# Substitutions in a nanobody against a Lachnospiraceae lysozyme

The target was a lysozyme from Lachnospiraceae, possibly a single domain of it: MIDVRRAVIKLDGFAEDDAEDIRRCLMTLYSVRVGEQPLDRDFGIDNSFLDRPVNIAKNLFALEVIEKTKKYEKRAEVDKVEYEFQKTGQMIPIIYLKKRGDEA

The starting nanobody, numbered sequentially along its chain, was: QVQLVESGGGVVQPGRSLRLSCAASGSVSSLKIMGWYRQAPGKQRELVASIVIAISQTNYADSVKGRFTISRDNSKNTMYLQMNSLKPEDTAVYYCYALDIDGFRGGDVTGNSYWGQGTQVTVSS

Modelled complex:
Amino acid sequence: MIDVRRAVIKLDGFAEDDAEDIRRCLMTLYSVRVGEQPLDRDFGIDNSFLDRPVNIAKNLFALEVIEKTKKYEKRAEVDKVEYEFQKTGQMIPIIYLKKRGDEA
Amino acid sequence: QVQLVESGGGVVQPGRSLRLSCAASGSVSSLKIMGWYRQAPGKQRELVASIVIAISQTNYADSVKGRFTISRDNSKNTMYLQMNSLKPEDTAVYYCYALDIDGFRGGDVTGNSYWGQGTQVTVSS
Repeated sequence: MIDVRRAVIKLDGFAEDDAEDIRRCLMTLYSVRVGEQPLDRDFGIDNSFLDRPVNIAKNLFALEVIEKTKKYEKRAEVDKVEYEFQKTGQMIPIIYLKKRGDEA
Repeated sequence: QVQLVESGGGVVQPGRSLRLSCAASGSVSSLKIMGWYRQAPGKQRELVASIVIAISQTNYADSVKGRFTISRDNSKNTMYLQMNSLKPEDTAVYYCYALDIDGFRGGDVTGNSYWGQGTQVTVSS
């Protein structure tokens, strides 16, 4: 099962000050469940798919992370999403992000 | 409106290779995920390999890791499954699969799923 709350964020190509700010924003974005923010119910990750078979869940999680990062953190874009298996049977997502391209 | 057409199935001996192709046509720019499912007689359909198109990231079932490789040719809207070191347990009908997903709410995936006709792969001595 994917443990979204323990997600690891890997930033590449950011200035140190930007990296710290972006990391904090992304940690908040990925830790909030969709619907928990009364002023913006789309903010956060919809994790209702996490009970699906693991290979399907990985695909849907990657799509959700890509879409929410695109919407809520304009300075970054997802490069890849990897997973580390835990002895408990859980998977910790490792989300790699780079500076958003020349989309200005 | 996406159409998927598979090819490349056949009968092979254990240890041999096959390459499946899936040609996609229609509104292909809307697709978010493509992949391959298979269904052996008496078993449930299972995901074999997939690609998240936006980041070209692949995922594989444990039973095929290291032996199968999914790839996609954007210029031809064609997806491939290279199947190496085939085993009798790989015998199944293989289906090309695509998903035009808008999102999900309450466990429901919004968008359309598309399936090919299936191509038989038989691995026997």

All structures and binding effects described here were computed, and none was measured.

## 1. Asparagine 59 to lysine and glycine 107 to serine

Changing the binder's asparagine 59 to lysine in CDR2 and glycine 107 to serine in CDR3 was predicted to weaken binding greatly. The binder's Asn59 had hydrogen-bonded to the side chain and backbone of target Asn55 and rested against target Lys58, while the Gly107 backbone bonded to target Ser48. The variant could not be placed reliably on the target. A lysine beside the target's Lys58 may have been repelled, though either substitution could have been responsible.

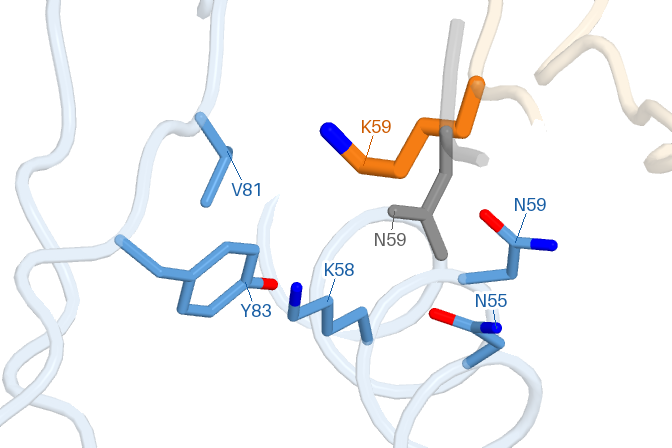
Binder asparagine 59 to lysine near target Asn55, Lys58 and Asn59, with the old side chain gray, the new one orange and target residues blue. These views use one predicted model apiece and draw its polar contacts as dashes; the text follows the consensus of the predictions, so the two can differ.

## 2. Glutamine 57 to leucine

On its own, glutamine 57 to leucine in CDR2 was predicted to weaken binding sharply. The glutamine had lain against Lys80 and Val81 on a target strand and hydrogen-bonded to the Val81 backbone. With leucine, no convincing complex emerged. Leucine is similar in size but has no amide, so the likely loss was a polar partner for the strand's backbone.

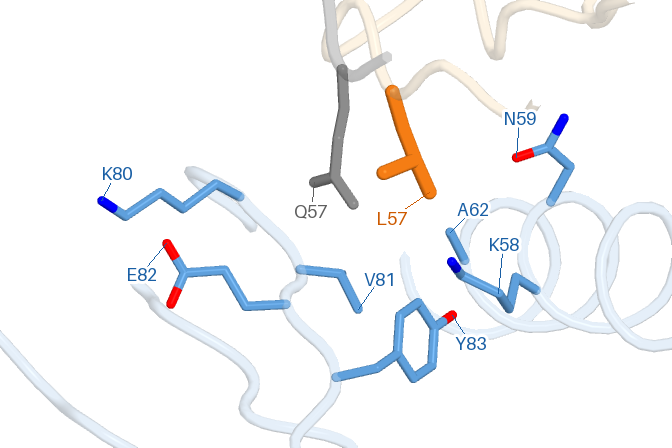
Binder glutamine 57 to leucine, with target Lys58, Lys80, Val81 and Glu82.

## 3. Serine 50 to leucine and glycine 107 to arginine

A variant combining serine 50 to leucine in CDR2 with glycine 107 to arginine was predicted to weaken binding severely. Ser50 had hydrogen-bonded to Asn59 on the target helix, and the variant's position on the target was left uncertain. Leucine cannot replace a hydroxyl, and arginine may have restricted the loop where glycine had reached target Ser48. The two effects could not be separated.

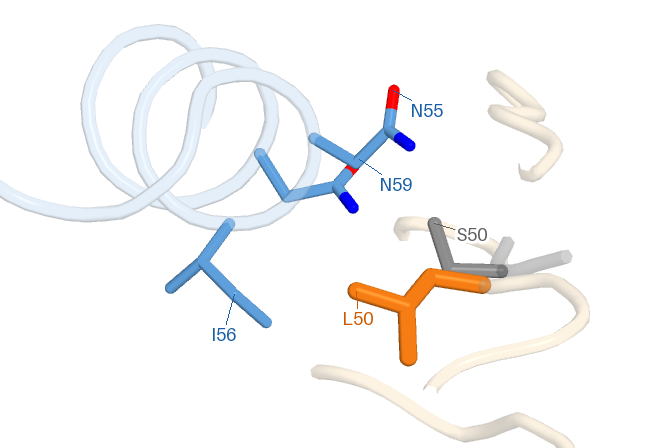
Binder serine 50 to leucine, with target Asn55, Ile56 and Asn59.

## 4. Serine 50 to proline and isoleucine 55 to leucine

Two CDR2 substitutions, serine 50 to proline and isoleucine 55 to leucine, were together predicted to weaken binding greatly. Ile55 had nestled against target Ile66 and Asp79, where helix meets strand. No dependable arrangement was found for the variant. Proline removed the hydroxyl that bonded to target Asn59 and may have distorted the binder's backbone, while leucine moved the branch point at position 55. Either could have mattered.

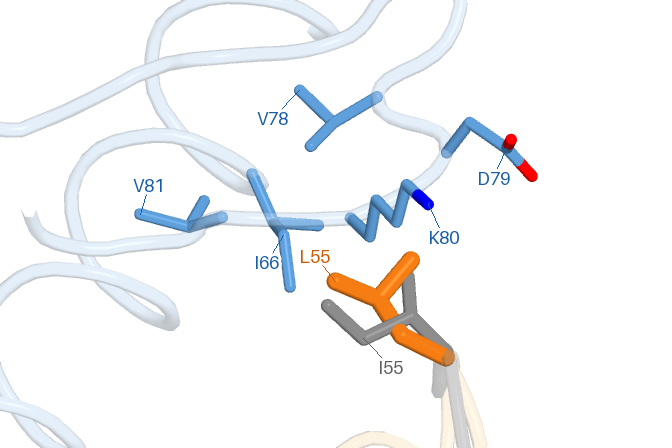
Binder isoleucine 55 to leucine, with target Ile66, Val78 and Asp79.

## 5. Lysine 32 to arginine and phenylalanine 104 to leucine

Lysine 32 to arginine in CDR1, with phenylalanine 104 to leucine in CDR3, was predicted to leave binding essentially unchanged. Arg32 kept the lysine's contact with target Leu63 and added a salt bridge to target Glu67. Phe104 had spanned the target's Asp46, Phe49, Leu60 and Glu64, whereas leucine covered Leu60 and Leu63. A gain may have offset a loss, or both conservative changes may have been neutral. The starting design remained the running best.

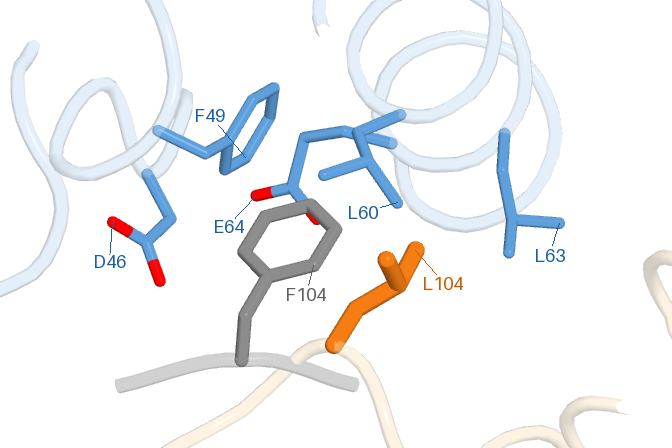
Binder phenylalanine 104 to leucine, with target Asp46, Phe49, Leu60, Leu63 and Glu64.

## 6. Glutamine 57 to leucine and isoleucine 101 to lysine

Pairing glutamine 57 to leucine with isoleucine 101 to lysine in CDR3 was predicted to weaken binding heavily. Ile101 had leaned on target Leu63, and Gln57 had held the backbone of target Val81. The variant had no credible docking position. Since Leu57 alone had done the same, the result said little about Lys101.

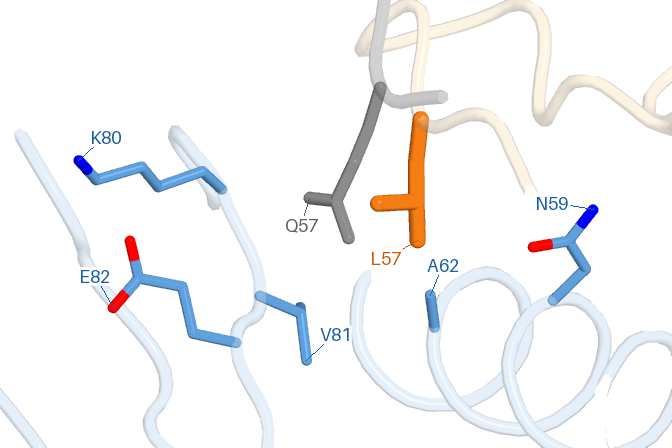
Binder glutamine 57 to leucine, with target Ala62, Lys80 and Val81.

## 7. Valine 52 to isoleucine and asparagine 112 to lysine

Valine 52 to isoleucine in CDR2, with asparagine 112 to lysine in CDR3, was predicted to strengthen binding. Val52 had sat against target Asn59, while the longer isoleucine lightly brushed Asn59, Ala62, Leu63 and Ile66 along the helix. Position 112 had no lasting target contact before or after, and Ile101 lost its firm contact with target Leu63.

Isoleucine may have filled this largely nonpolar patch better, or the lysine's charge may have suited the acidic surface at a distance. The contacts did not settle it. Both substitutions were carried into the new running best.

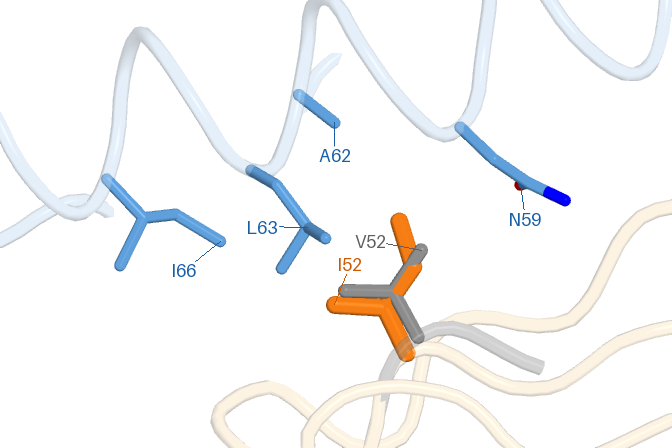
Binder valine 52 to isoleucine, with target Asn59, Ala62, Leu63 and Ile66.

## 8. Isoleucine 55 to tryptophan

Isoleucine 55 to tryptophan was predicted to weaken binding drastically. Where isoleucine had fitted against target Ile66 and Asp79, the tryptophan variant gave no trustworthy complex. The indole was probably too bulky for the space between helix and strand.

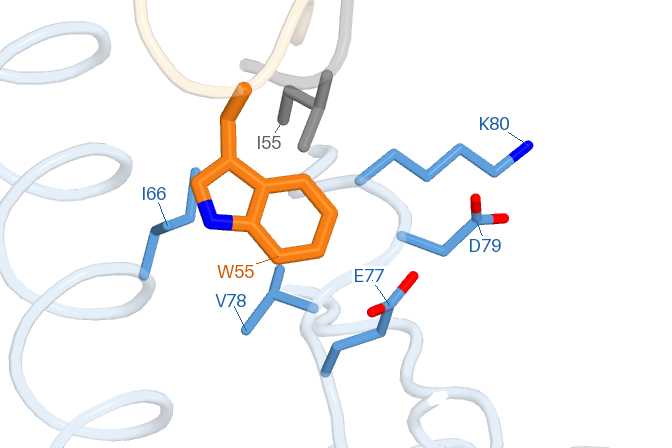
Binder isoleucine 55 to tryptophan, with target Ile66, Glu77, Val78 and Asp79.

## 9. Isoleucine 55 to valine

Isoleucine 55 to valine was predicted to weaken binding, though less than tryptophan had. Valine still met target Ile66 and Asp79. It shares isoleucine's beta branching but is a carbon shorter, so it presumably filled the same site less completely.

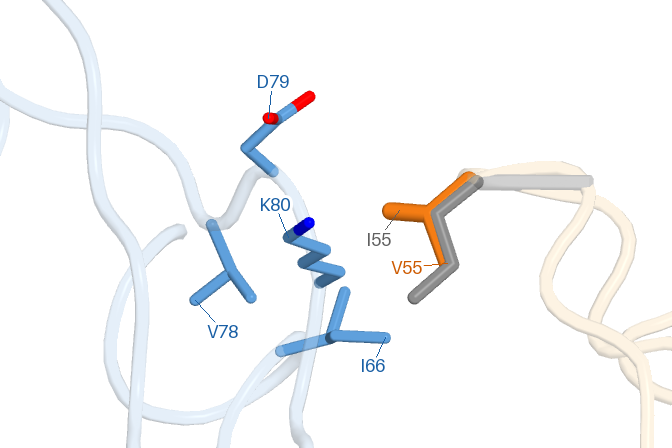
Binder isoleucine 55 to valine, with target Ile66, Val78 and Asp79.

## 10. Isoleucine 101 to lysine and aspartate 102 to tyrosine

In CDR3, isoleucine 101 to lysine and aspartate 102 to tyrosine were jointly predicted to strengthen binding. Ile101 had only grazed target Leu63, and the lysine made no persistent contact. Asp102 had lacked a partner, but tyrosine lay across target Leu63 and Glu64. Meanwhile Phe104 came away from target Leu60.

The ring's new contacts may have helped, as may removing a negative charge and adding a positive one near the target's Glu64 and Glu67. Neither substitution could be credited alone, and both joined the running best.

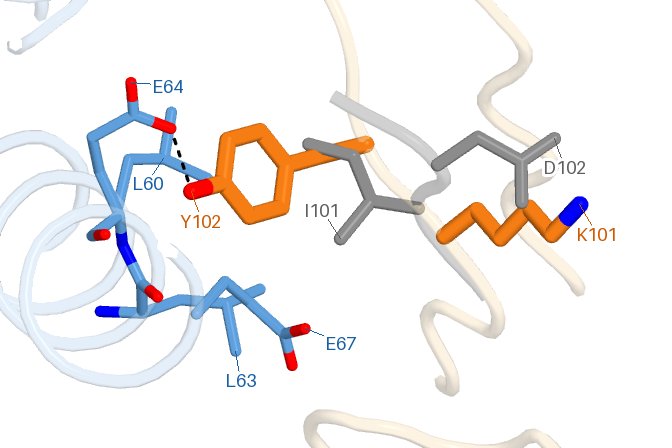
Binder isoleucine 101 to lysine and aspartate 102 to tyrosine, with the old binder overlaid on the new pose beside target Leu60, Leu63, Glu64 and Glu67.

## 11. Tyrosine 102 to tryptophan

Tyrosine 102 to tryptophan was predicted to make little difference to binding. Tryptophan did not keep the tyrosine's contacts with target Leu63 and Glu64 or form steady ones of its own. Those contacts therefore seemed dispensable, which suggested that the preceding gain owed something to charge or loop shape. Tyrosine was retained.

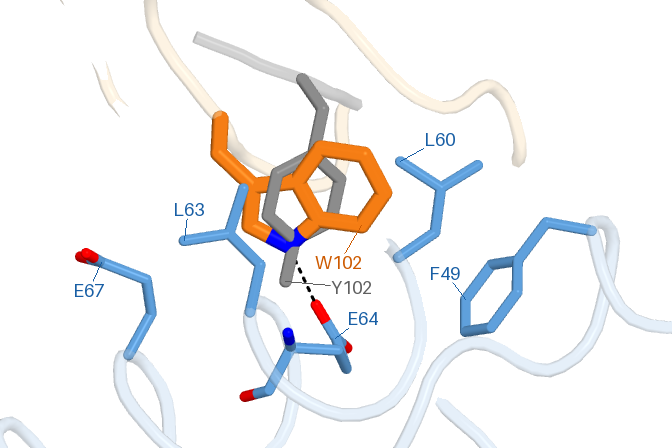
Binder tyrosine 102 to tryptophan, with target Phe49, Leu60, Leu63 and Glu64.

## 12. Isoleucine 55 to glycine

Replacing isoleucine 55 with glycine was predicted to weaken binding greatly. In the running best, Ile55 rested on target Ile66, and without it the binder found no well-defined position. Glycine would leave that hydrophobic surface uncovered and could loosen CDR2. Taken with valine and tryptophan, this pointed to a narrow size preference.

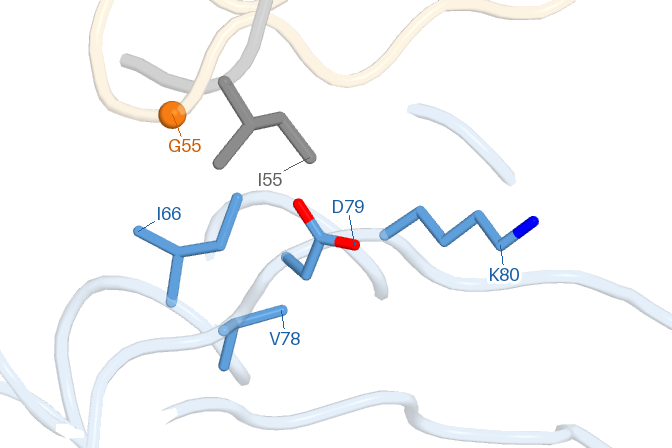
Binder isoleucine 55 to glycine, with target Ile66, Val78 and Asp79.

## 13. Leucine 99 to aspartate and tyrosine 102 to glycine

Leucine 99 to aspartate and tyrosine 102 to glycine, both in CDR3, were predicted to weaken binding substantially. Leu99 had skimmed target Leu60 and Leu63, and Tyr102 had covered target Leu63 and Glu64. Neither replacement held a contact. A carboxylate probably sat poorly near those leucines, and glycine may have made the loop too flexible, but their shares were unknown.

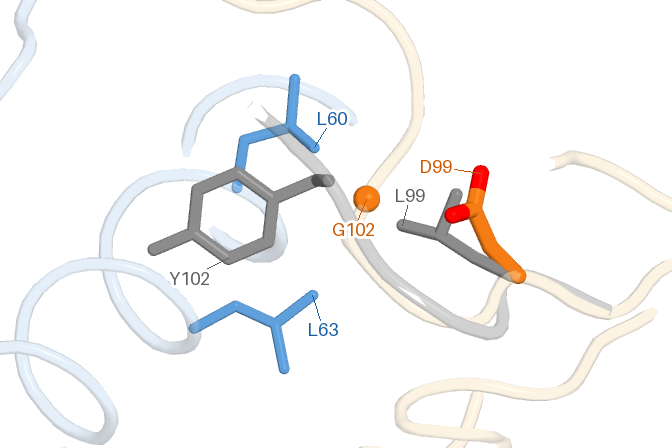
Binder leucine 99 to aspartate and tyrosine 102 to glycine, with the old binder overlaid on the new pose beside target Leu60 and Leu63.

## 14. Isoleucine 55 to arginine and phenylalanine 104 to proline

Together, isoleucine 55 to arginine and phenylalanine 104 to proline were predicted to weaken binding severely. Ile55 had contacted target Ile66, and Phe104 had lain against target Asp46 and Phe49. The variant could not be docked with any certainty. Arginine seemed a poor match for a compact hydrophobic site, even with target Asp79 nearby, and proline may also have reshaped CDR3.

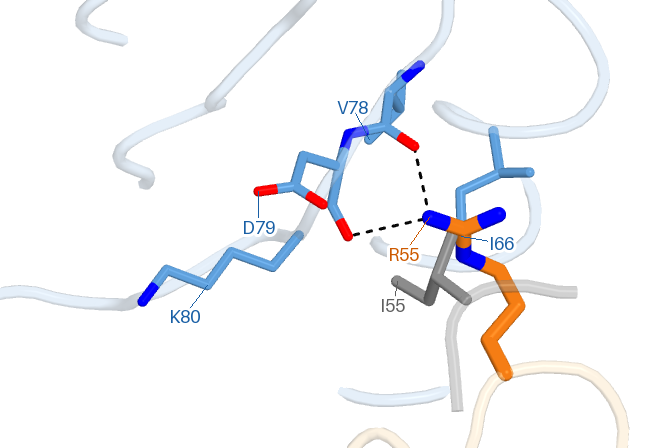
Binder isoleucine 55 to arginine, with target Ile66, Val78 and Asp79.

## 15. Leucine 99 to alanine

The single substitution leucine 99 to alanine was predicted to strengthen binding. Alanine gave up the leucine's faint contacts with target Leu60 and Leu63, and the binder shifted on the target. Ile55 regained target Asp79, Lys101 formed a salt bridge with target Glu67, and Phe104 reached target Ile56. In exchange, Lys32 lost target Leu63 and Glu67, and framework Leu47 left target Asn55.

The benefit appeared indirect: a smaller side chain may have let the loops seat better, without the charge that aspartate had brought. This variant became the running best.

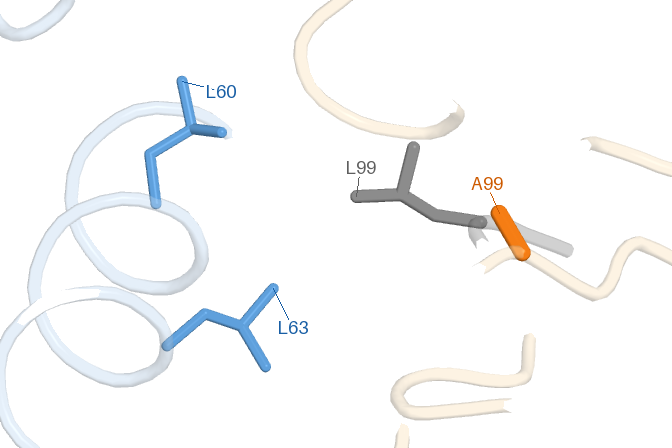
Binder leucine 99 to alanine, with target Leu60 and Leu63.

## 16. Isoleucine 55 to glycine and tyrosine 102 to asparagine

Isoleucine 55 to glycine, with tyrosine 102 to asparagine, was predicted to weaken binding greatly. Gly55 lost target Ile66 and Asp79, and Asn102 lost what had become a glancing contact with target Glu67. Gln57 left target Lys80, and Leu47 left target Ile56. Lys32 returned to target Leu63 and Glu67, and Ile52 met target Ala62, but these evidently did not compensate. Given its earlier effect alone, Gly55 was the likelier cause.

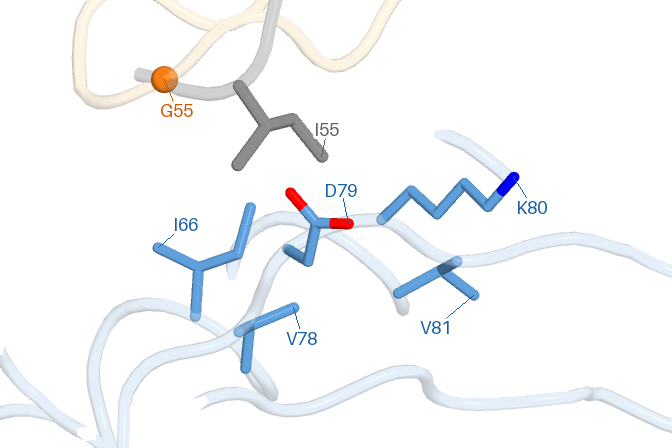
Binder isoleucine 55 to glycine, with target Ile66, Asp79, Lys80 and Val81.

## 17. Phenylalanine 104 to asparagine and arginine 105 to tyrosine

Phenylalanine 104 to asparagine, with neighboring arginine 105 to tyrosine, was predicted to weaken binding. Phe104 had covered target Ile56, Asn59 and Leu60. Arg105 had formed a salt bridge with target Asp46, made a backbone hydrogen bond to target Arg52 and lain along target Leu60. Neither replacement engaged the target steadily.

Lys101 also lost target Leu63 and Glu64, and Gln57 lost its packing against target Val81, although the binder's Leu47 and Asn59 regained target Asn55. Removing a hydrophobic ring and a paired charge together plausibly loosened CDR3, but neither was tested alone.

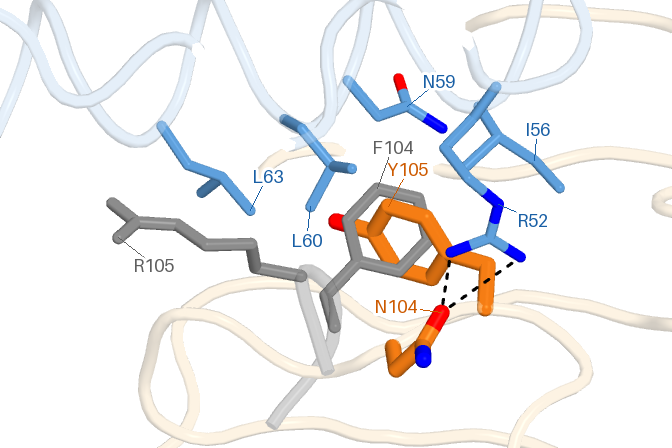
Binder phenylalanine 104 to asparagine and arginine 105 to tyrosine, with the old binder overlaid on the new pose beside target Arg52, Ile56, Asn59 and Leu60.

## The final design and what the target favors

The best design overall was variant 15, carrying Ile52, Ala99, Lys101, Tyr102 and Lys112. It had a confidently modelled interface and was predicted to bind far more strongly than the start.

Its sequence was: QVQLVESGGGVVQPGRSLRLSCAASGSVSSLKIMGWYRQAPGKQRELVASIIIAISQTNYADSVKGRFTISRDNSKNTMYLQMNSLKPEDTAVYYCYAADKYGFRGGDVTGKSYWGQGTQVTVSS

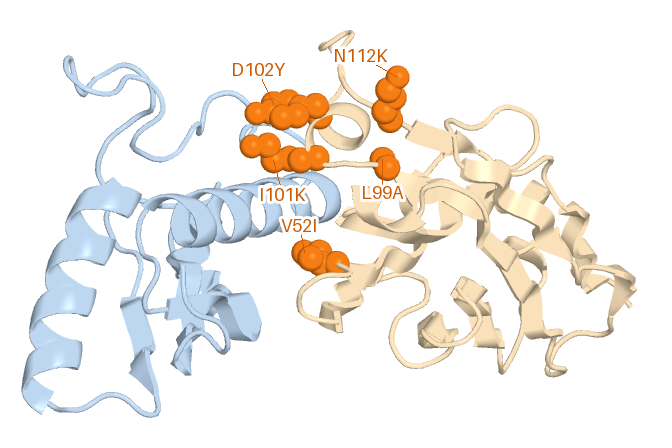
The final complex, with the target pale blue, the binder pale orange and side chains that differ from the start as orange spheres.

The predictions favored a closely fitted CDR2, with the clearest evidence at two binder positions. Position 55 needed a medium, branched hydrophobic side chain against target Ile66 and Asp79, and isoleucine did best. Position 57 favored glutamine, whose amide could bond to the backbone of target Val81. The binder's Ser50 and Asn59 both hydrogen-bonded to target Asn59 in the final model and seemed worth keeping polar, although they were only changed in pairs with other residues.

Along the target helix, the models favored nonpolar cover, with Ile33 and Ile52 on target Leu63 and Phe104 over target Ile56 and Leu60. Positive side chains met the acidic edges, Lys101 pairing with target Glu64 and Glu67, and Arg105 with target Asp46. Position 99 favored small, neutral alanine, and position 102 accepted either tyrosine or tryptophan.

The predictions argued most directly against shrinking or greatly enlarging binder residue 55, or placing leucine at 57. With less certainty, they also disfavored aspartate at 99, lysine at 59, replacing Ser50 or Gly107, and giving up the hydrophobic and positive pair at 104 and 105.